# Shaping a nanobody against a universal stress protein

The target is a universal stress protein family protein from Actinomycetes.

Target sequence: MSVLVAYSNTTEGRAALQHGIRLAELEDIPVVAFDFDTPTTRDDRGIDPPHREGDDAGTVRWIGRRKDDPDAADELLDTSEEIGATTIVVGIRRRSAVGKLLLGSNAQRILLGADVPVLAVKADTHDH

Starting nanobody, numbered sequentially rather than by an antibody scheme: EVQLVESGGGLVQAGGSLRLSCAASGFTVSKYSMDWYRQAPGKQRVVVASIFPSGIILYSNSVKGRFTISRDNAKNTVYLQMNSLKPEDTAVYYCAAKERVGFDRDALRYWGQGTQVTVSS

The two are predicted to dock like this:
């Protein structure tokens, strides 16, 4: 059992990570962050954590992508299945006054392909 | 025929170490999700370490930093190195294997017979 975070170095990606860490703490299960921005060739798929707070002494298992978009989203879904993720956490942006949500292509593919709950974390890009 | 045979359990003092082995036959360990579970008396069986075909390794928070899972593909064997053992680690330890079958949540999980680990204070 684990929480899988669809991470990117954006406001919504960081919000997804923070929420994923909290969810994993509440459930006492591992958290894995799949970084769409960082490729890897390592045998264990690992990457160094992005330079950010909220990750503390190996609390988060960071992995990189081996495939480019759009195949990277399918790679995340394969990872979810492999590691037995119980929840996938994605970030989405709220467009302003029109109330329309902006779903990136990775988030859209994840929502369509996931067979576990997907938790969408809204982030307000105006607040940074 | 799929078989998993655990070995290496025993009695050890707190702070000590043990290495568990899981010899597999009937399948290739690098193509399966390989797990170590433990079951303490009166408790549910819980996963403590996993190694996946992709090479991703996960640990439960209770063993992270003390236990190390690894595999030797040439011997078709999975190991659990257990260091800094505590009385709370006392349990029957089971090796388990699961074939990945797409989105099918009913994939078969195979179990070994278990090996007893007892940590005295």
């Amino acid at each position: 059992m684990s929480v899988l975070v669809a991470y990117s170095n954006t406001t919504e990606g960081r919000a997804a990570l923070q929420h994923g860490i909290r969810l994993a703490e509440l459930e006492d299960i591992p958290v894995v962050a799949f970084d769409f921005d960082t490729p890897t060739t390592r045998d264990d798929r690992g990457i160094d954590p992005p330079h950010r707070e909220g990750d503390d002494a190996g609390t988060v298992r960071w992995i990189g992508r081996r495939k480019d978009d759009p195949d990277a989203a399918d790679e995340l879904l394969d990872t979810s299945e492999e590691i037995g993720a119980t929840t996938i956490v994605v970030g989405i942006r709220r467009r302003s006054a029109v109330g329309k949500l902006l779903l990136g292509s990775n988030a859209q593919r994840i929502l369509l392909g996931a067979d576990v709950p997907v938790l969408a974390v809204k982030a307000d890009t105006h607040d940074h | 025929e799929v078989q998993l045979v655990e070995s290496g359990g025993g009695l050890v003092q707190a702070g000590g170490s043990l290495r568990l082995s899981c010899a597999a036959s009937g399948f290739t360990v690098s193509k399966y999700s390989m797990d170590w579970y433990r079951q303490a008396p009166g408790k549910q069986r819980v996963v403590v370490a996993s190694i996946f075909p992709s090479g991703i390794i996960l640990y439960s928070n209770s063993v992270k930093g003390r236990f190390t899972i690894s595999r030797d593909n040439a011997k078709n064997t999975v190991y659990l190195q257990m260091n800094s053992l505590k009385p709370e680690d006392t349990a029957v330890y089971y090796c388990a294997a699961k074939e990945r079958v797409g989105f099918d949540r009913d994939a078969l999980r195979y179990w070994g017979q278990g090996t007893q680990v007892t940590v005295s204070s």

All structures and binding outcomes described here are computed predictions, not measurements.

## The acidic helix and the neighbouring isoleucines

Round 1 mutates R to Q at position 100, in the binder's CDR3. R100 forms salt bridges with target D78 and E81, hydrogen-bonds to the D78 backbone and rests against E82. The change is predicted to hurt binding badly, so the starting design remains the incumbent. The variant has no reliable docking geometry, probably because neutral glutamine cannot replace a positive charge among these acids.

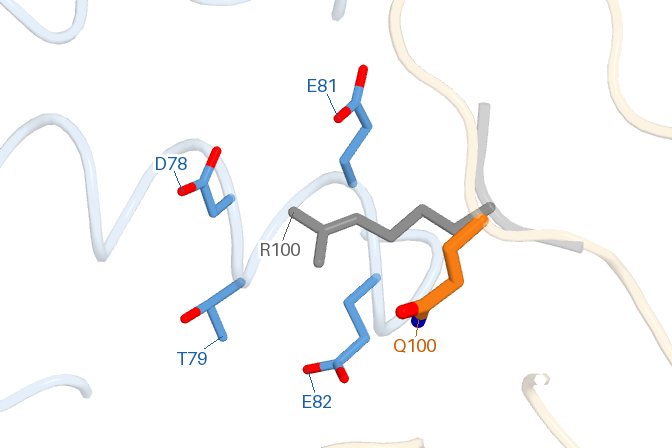
R to Q at position 100, overlaid on the earlier pose, with the old side chain gray, the new one orange and target D78, T79, E81 and E82 blue. Throughout, dashed lines are the polar contacts of just the one model drawn; a bond that most other predictions lack is treated as absent in the text.

Round 2 mutates I to D at position 56, where CDR2 nestles against target R45, I63 and I83. Binding is expected to fall far below the incumbent's. The model cannot place this variant with confidence. Putting a carboxylate against two isoleucines likely costs more in lost hydration than R45 could repay.

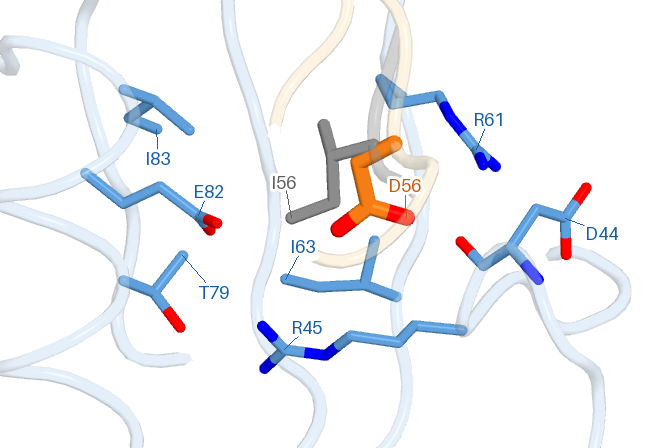
I to D at position 56, overlaid on the earlier pose near target R45, I63 and I83.

Round 3 combines F to R at position 52, L to Q at 58, Y to I at 59 and F to G at 103. F52 lies against target E82 and I83, and L58 against target V32 and R61. Y59 grazes target P30, while F103 contacts target D115 and hydrogen-bonds through its backbone to E81. The model says the set greatly weakens the interface. No dependable pose emerges. Lost hydrophobic packing is a plausible cause, but no single mutation can be blamed.

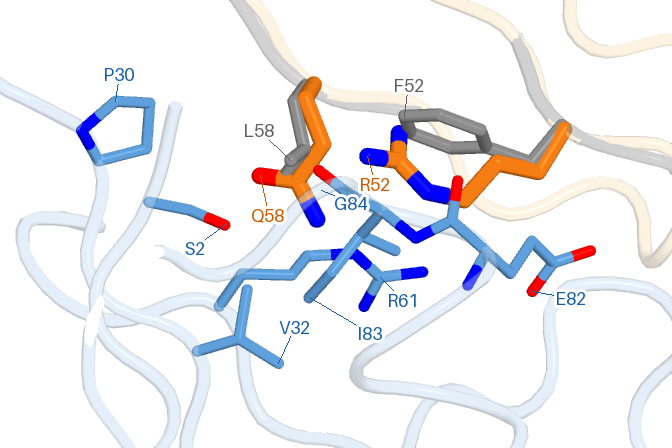
F to R at position 52 and L to Q at 58, overlaid on the earlier pose near target V32, R61, E82 and I83.

## The CDR1 edge

Round 4 mutates S to K at position 33, which only brushes target E82. This is predicted to make the nanobody bind far worse. Its placement becomes uncertain. Lysine beside glutamate sounds attractive, but the long side chain may not fit where serine does.

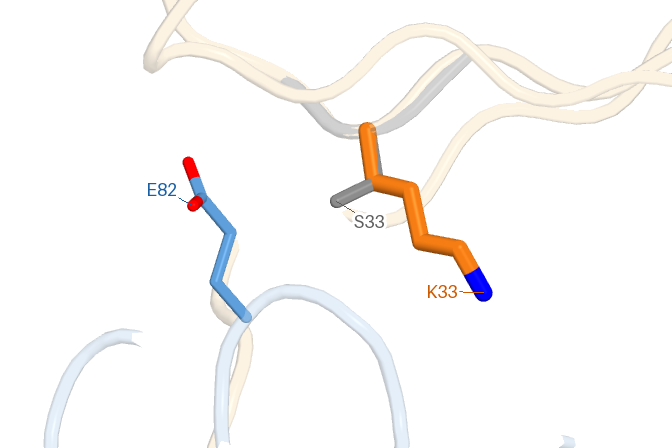
S to K at position 33, overlaid on the earlier pose beside target E82.

Round 5 mutates Y to W at position 32, which has no persistent target contact. With this mutation the modelled hold tightens, and the variant becomes the incumbent. W32 makes no lasting contact either, but binder R100 gains a salt bridge with target E82. The larger ring may act indirectly, by helping to position CDR3.

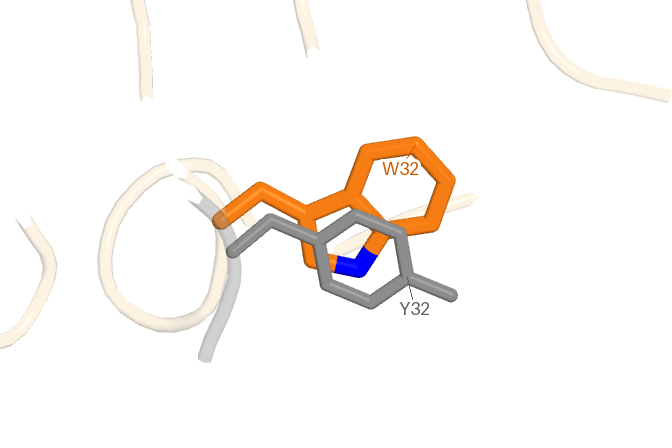
Y to W at position 32, with no target residue close enough to draw.

## Around target D44 and R61

Round 6 mutates G to S at position 55, a CDR2 residue that skims target D44. The change is predicted to be roughly neutral for binding, and the incumbent keeps glycine. S55 settles against D44, while binder N61 loses its hydrogen bond to target D28. The gain and loss may cancel.

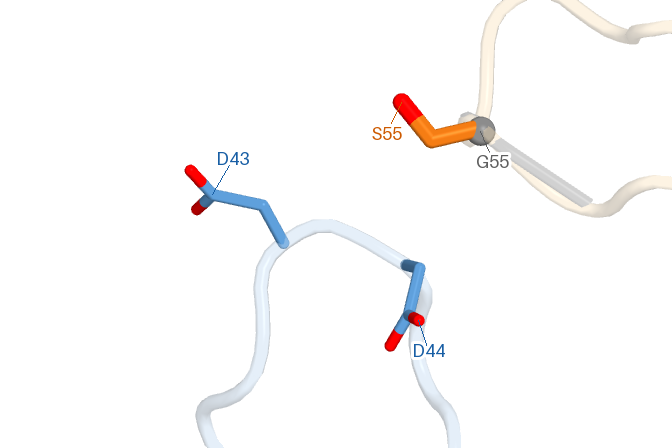
G to S at position 55, beside target D43 and D44.

Round 7 mutates I to D at position 57, which makes only glancing contact with target R61. Binding is expected to increase, and this variant becomes the incumbent. D57 forms a salt bridge with R61, although binder R100 loses its bridges to target D78 and E82. Giving the target's arginine an oppositely charged partner apparently outweighs those losses.

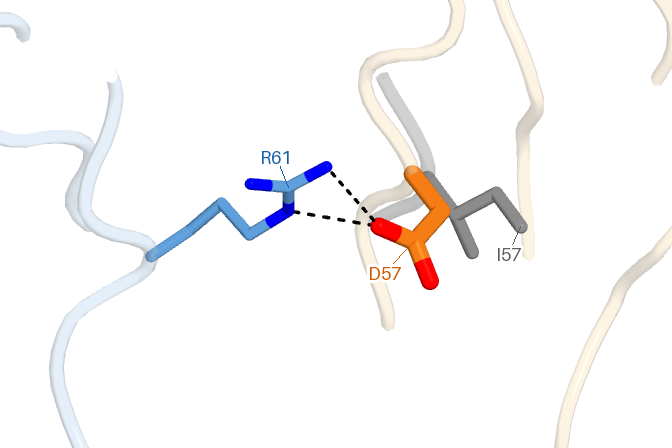
I to D at position 57, beside target R61.

Round 8 mutates D to E at position 57, lengthening the acid paired with target R61. The model says this weakens the interface, so D57 stays. E57 hardly meets R61, and binder N61 loses its bond to target D28, though R100 regains bridges to target D78 and E81. Since the charge is the same, the extra methylene probably puts the carboxylate out of position.

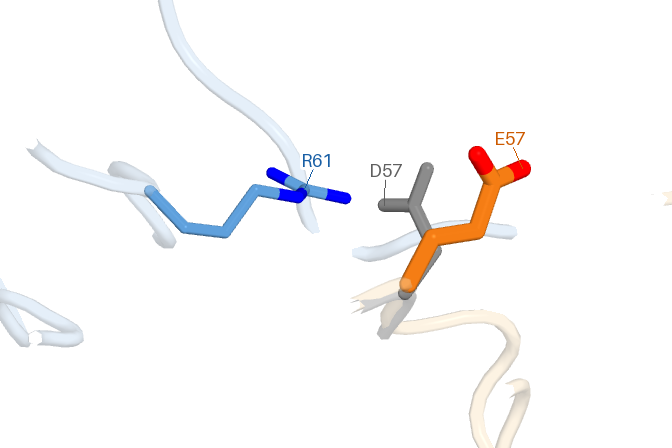
D to E at position 57, beside target R61.

## The margins of CDR3 and CDR2

Round 9 mutates D to N at position 106, a CDR3 residue without steady target contact. This makes the nanobody bind worse in the prediction, and it is not kept. N106 also stays clear of the target, so the contacts do not explain the result.

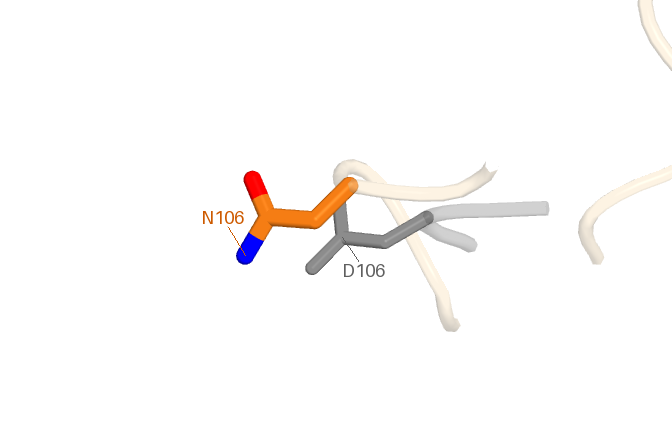
D to N at position 106, with no target residue close enough to draw.

Round 10 mutates G to Y at position 55, which now lightly touches target D43, D44 and R61. With tyrosine, the predicted hold loosens. Y55 does press against D43 and D44, so added contact is not necessarily useful contact. A bulky ring may shield these acids from water or strain the binder's turn in a way that small serine does not.

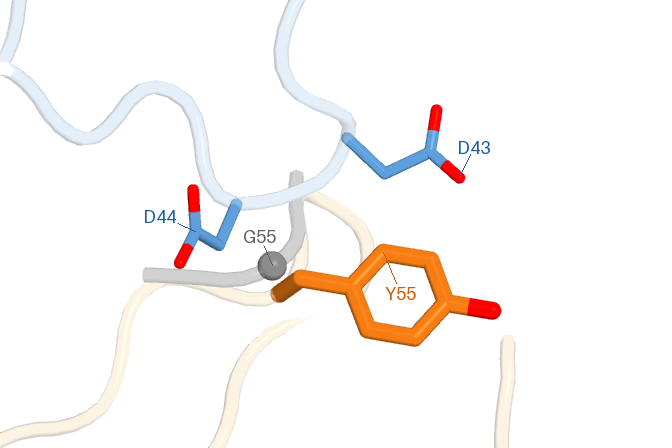
G to Y at position 55, beside target D43 and D44.

## The face opposite target I63, E82 and I83

Round 11 mutates I to F at position 56, which sits against target R45, I63 and I83. The change severely hurts computed binding. No convincing bound arrangement is found. Phenylalanine is still hydrophobic, which suggests that this site selects for size and shape as well.

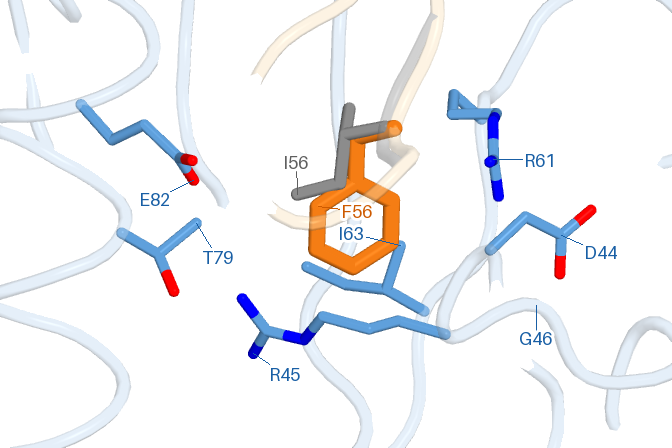
I to F at position 56, overlaid on the earlier pose near target R45, I63 and E82.

Round 12 combines S to K at position 33, G to Q at 55, Y to I at 59 and R to K at 100. Each original residue touches the target only lightly: S33 at E82, G55 at D43, D44 and R61, Y59 at P30, and R100 by now at E81 and E82. Binding is expected to drop steeply relative to the incumbent. The pose is unresolved. K33 was damaging alone in round 4 and may be enough here, but the other effects cannot be separated.

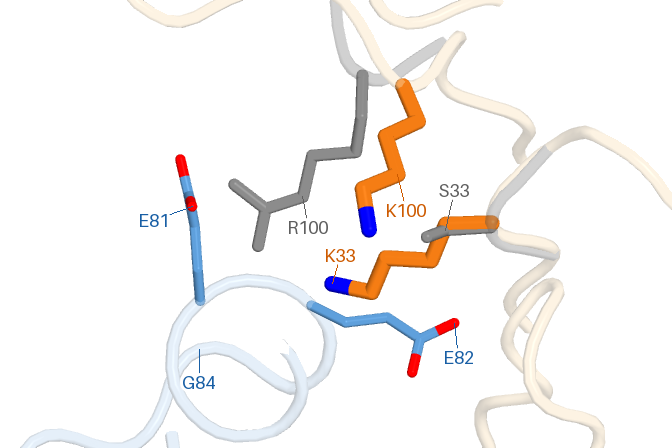
S to K at position 33 and R to K at 100, overlaid on the earlier pose near target E81, E82 and G84.

Round 13 combines S to N at position 54, I to M at 56, L to P at 58 and R to I at 100. S54 hydrogen-bonds to target E82 through both backbone and side chain. I56 meets target R45, I63 and I83, L58 covers target P30, V32 and R61, and R100 grazes target E81 and E82. According to the model, the interface becomes much weaker. There is no trustworthy pose to inspect. Proline could distort the binder's strand, or asparagine could disturb the bonds to E82, but neither is tested alone.

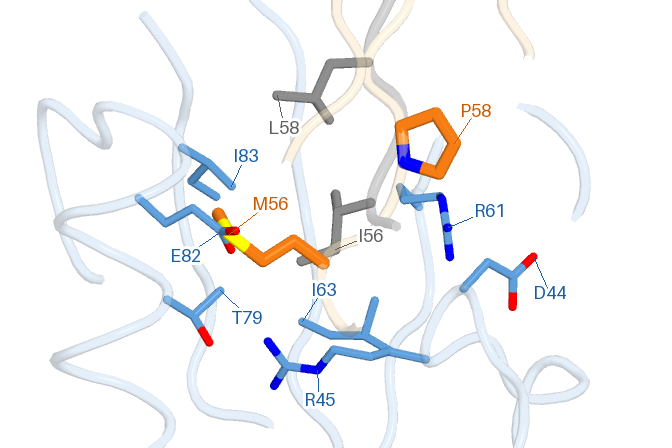
I to M at position 56 and L to P at 58, overlaid on the earlier pose near target R45, R61, I63 and I83.

Round 14 mutates F to W at position 52, whose ring rests on target E82 and I83. The mutation is predicted to make the nanobody bind much worse. The variant cannot be docked reliably. The larger indole probably overfills a space that suits phenylalanine.

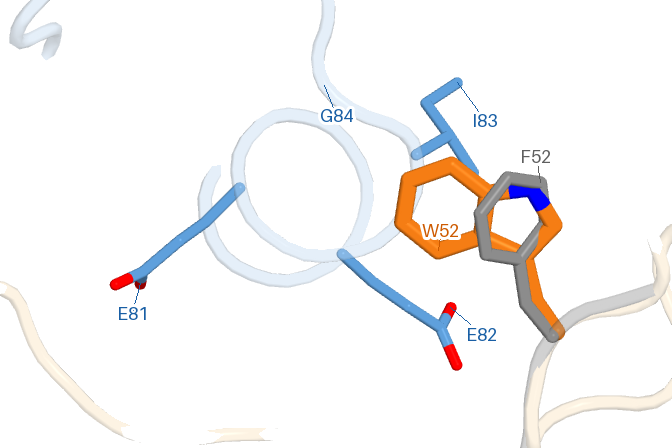
F to W at position 52, overlaid on the earlier pose near target E81, E82, I83 and G84.

## The CDR loops along the target helix

Round 15 combines the reversions W to Y at position 32 and D to I at 57 with V to G at 101 and G to S at 102. W32 and V101 lack stable target contacts, D57 pairs with target R61, and G102 brushes target E81. With these mutations, the modelled hold loosens greatly. I57 only grazes R61, G101 and S102 skim E81, and Y32 stays apart. Binder K64 also loses a hydrogen bond to the backbone of target T59. Undoing two earlier gains likely contributes, though the share of the CDR3 mutations is unknown.

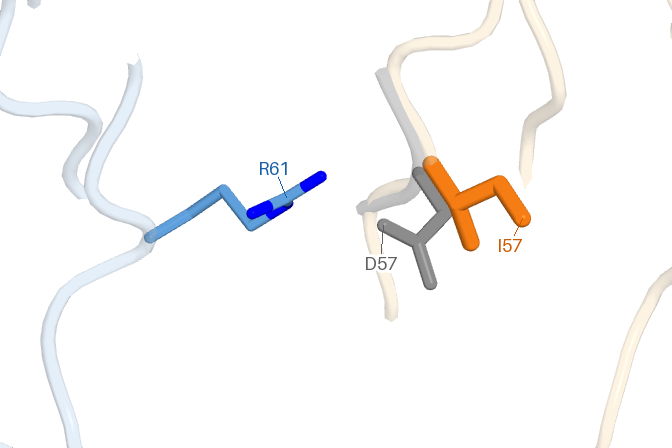
D to I at position 57, beside target R61.

Round 16 mutates P to H at position 53, where CDR2 leans on target E82. The change is predicted to hurt binding severely. H53 still lies against E82 and even adds a backbone hydrogen bond to it, so the contacts do not account for the loss. Proline's rigidity may help hold the loop in shape.

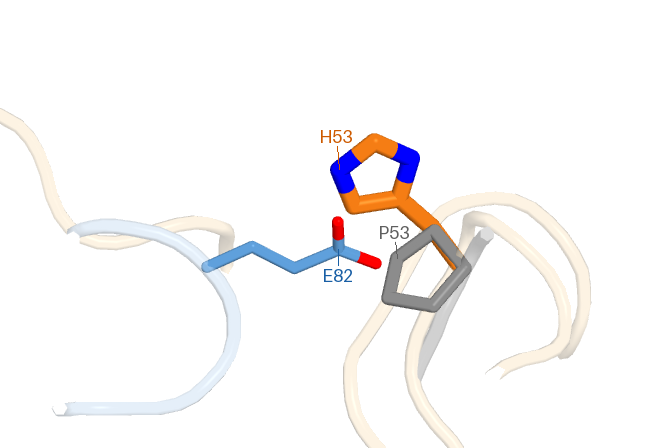
P to H at position 53, beside target E82.

Round 17 makes four CDR3 mutations: F to R at position 103, R to P at 105, D to N at 106 and L to P at 108. In the incumbent, none of these residues, F103 included, contacts the target consistently. Binding is expected to increase, and all four pass into the new incumbent.

R103 forms a salt bridge with target D115, hydrogen-bonds to the backbone and side chain of target S80, and lies along E81 and V116. The other three make no steady contact. Arginine's reach and charge offer the most visible explanation, but the prolines may also stiffen the loop, and no variant separates these effects. N106 was unfavorable alone in round 9, so its survival here does not show that it helps.

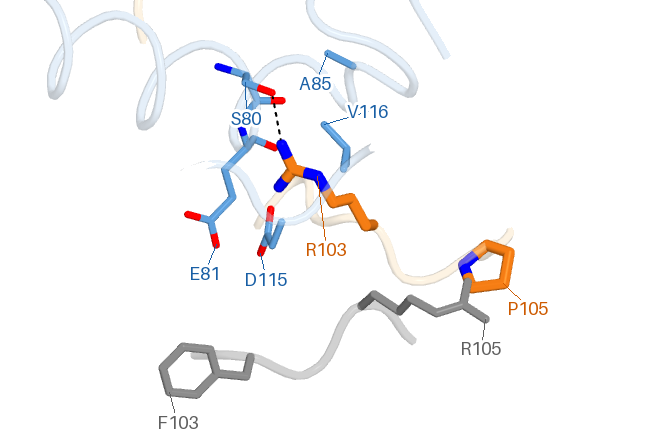
F to R at position 103 and R to P at 105, with the old binder overlaid on the new pose near target S80, E81, D115 and V116.

Round 18 applies I to F at position 56 to the new incumbent, where I56 still contacts target R45, I63 and I83. The model says this sharply weakens the interface, so isoleucine stays. As in round 11, no confident placement results. The remodelled CDR3 apparently cannot make up for a poor fit here.

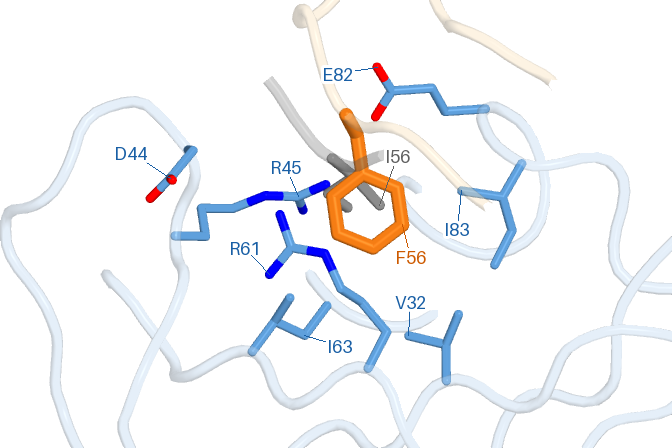
I to F at position 56, near target R45, R61, I63 and I83.

## The interface as a whole

The best design is the round 17 variant, which has a confidently modelled interface and is predicted to bind far better than the start. It carries forward W32, D57, R103, P105, N106 and P108.

Final sequence: EVQLVESGGGLVQAGGSLRLSCAASGFTVSKWSMDWYRQAPGKQRVVVASIFPSGIDLYSNSVKGRFTISRDNAKNTVYLQMNSLKPEDTAVYYCAAKERVGRDPNAPRYWGQGTQVTVSS

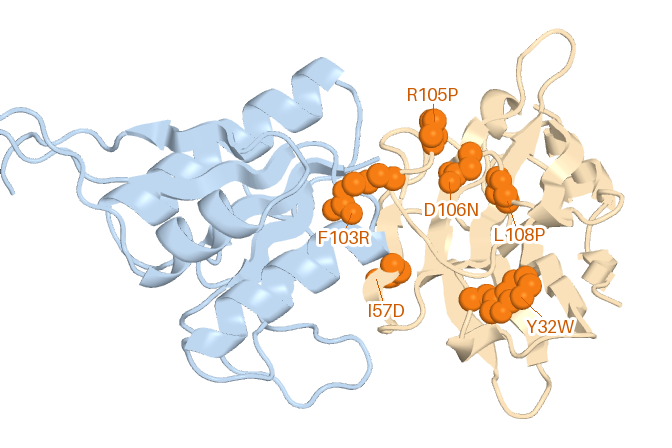
The final complex, with the target pale blue, the binder pale orange and the side chains that differ from the start as orange spheres.

The predictions favor a closely fitted CDR2. That means phenylalanine at 52 against target E82 and I83, proline at 53, and a compact, branched hydrophobic residue, isoleucine, at 56 against target R45, I63 and I83. Binder S54 supplies hydrogen bonds to target E82, and L58 covers target P30, V32 and R61, although neither is mutated alone. In the binder's framework, N61 and K64 add hydrogen bonds to target D28 and the T59 backbone, respectively.

Around that core, the predictions favor well-placed charges: a short acid at 57 for target R61 and, with the caveat that it arrives in a group, arginine at 103 for target D115 and S80. R100 matters in the starting design, although its contacts later fade. Tryptophan at 32 is favored without steady contact of its own.

The mutations to avoid, on these predictions, are an acid or an aromatic ring at 56, a larger ring at 52, histidine at 53, lysine at 33 and the longer acid at 57. Position 55 is best kept small, with glycine or serine rather than tyrosine.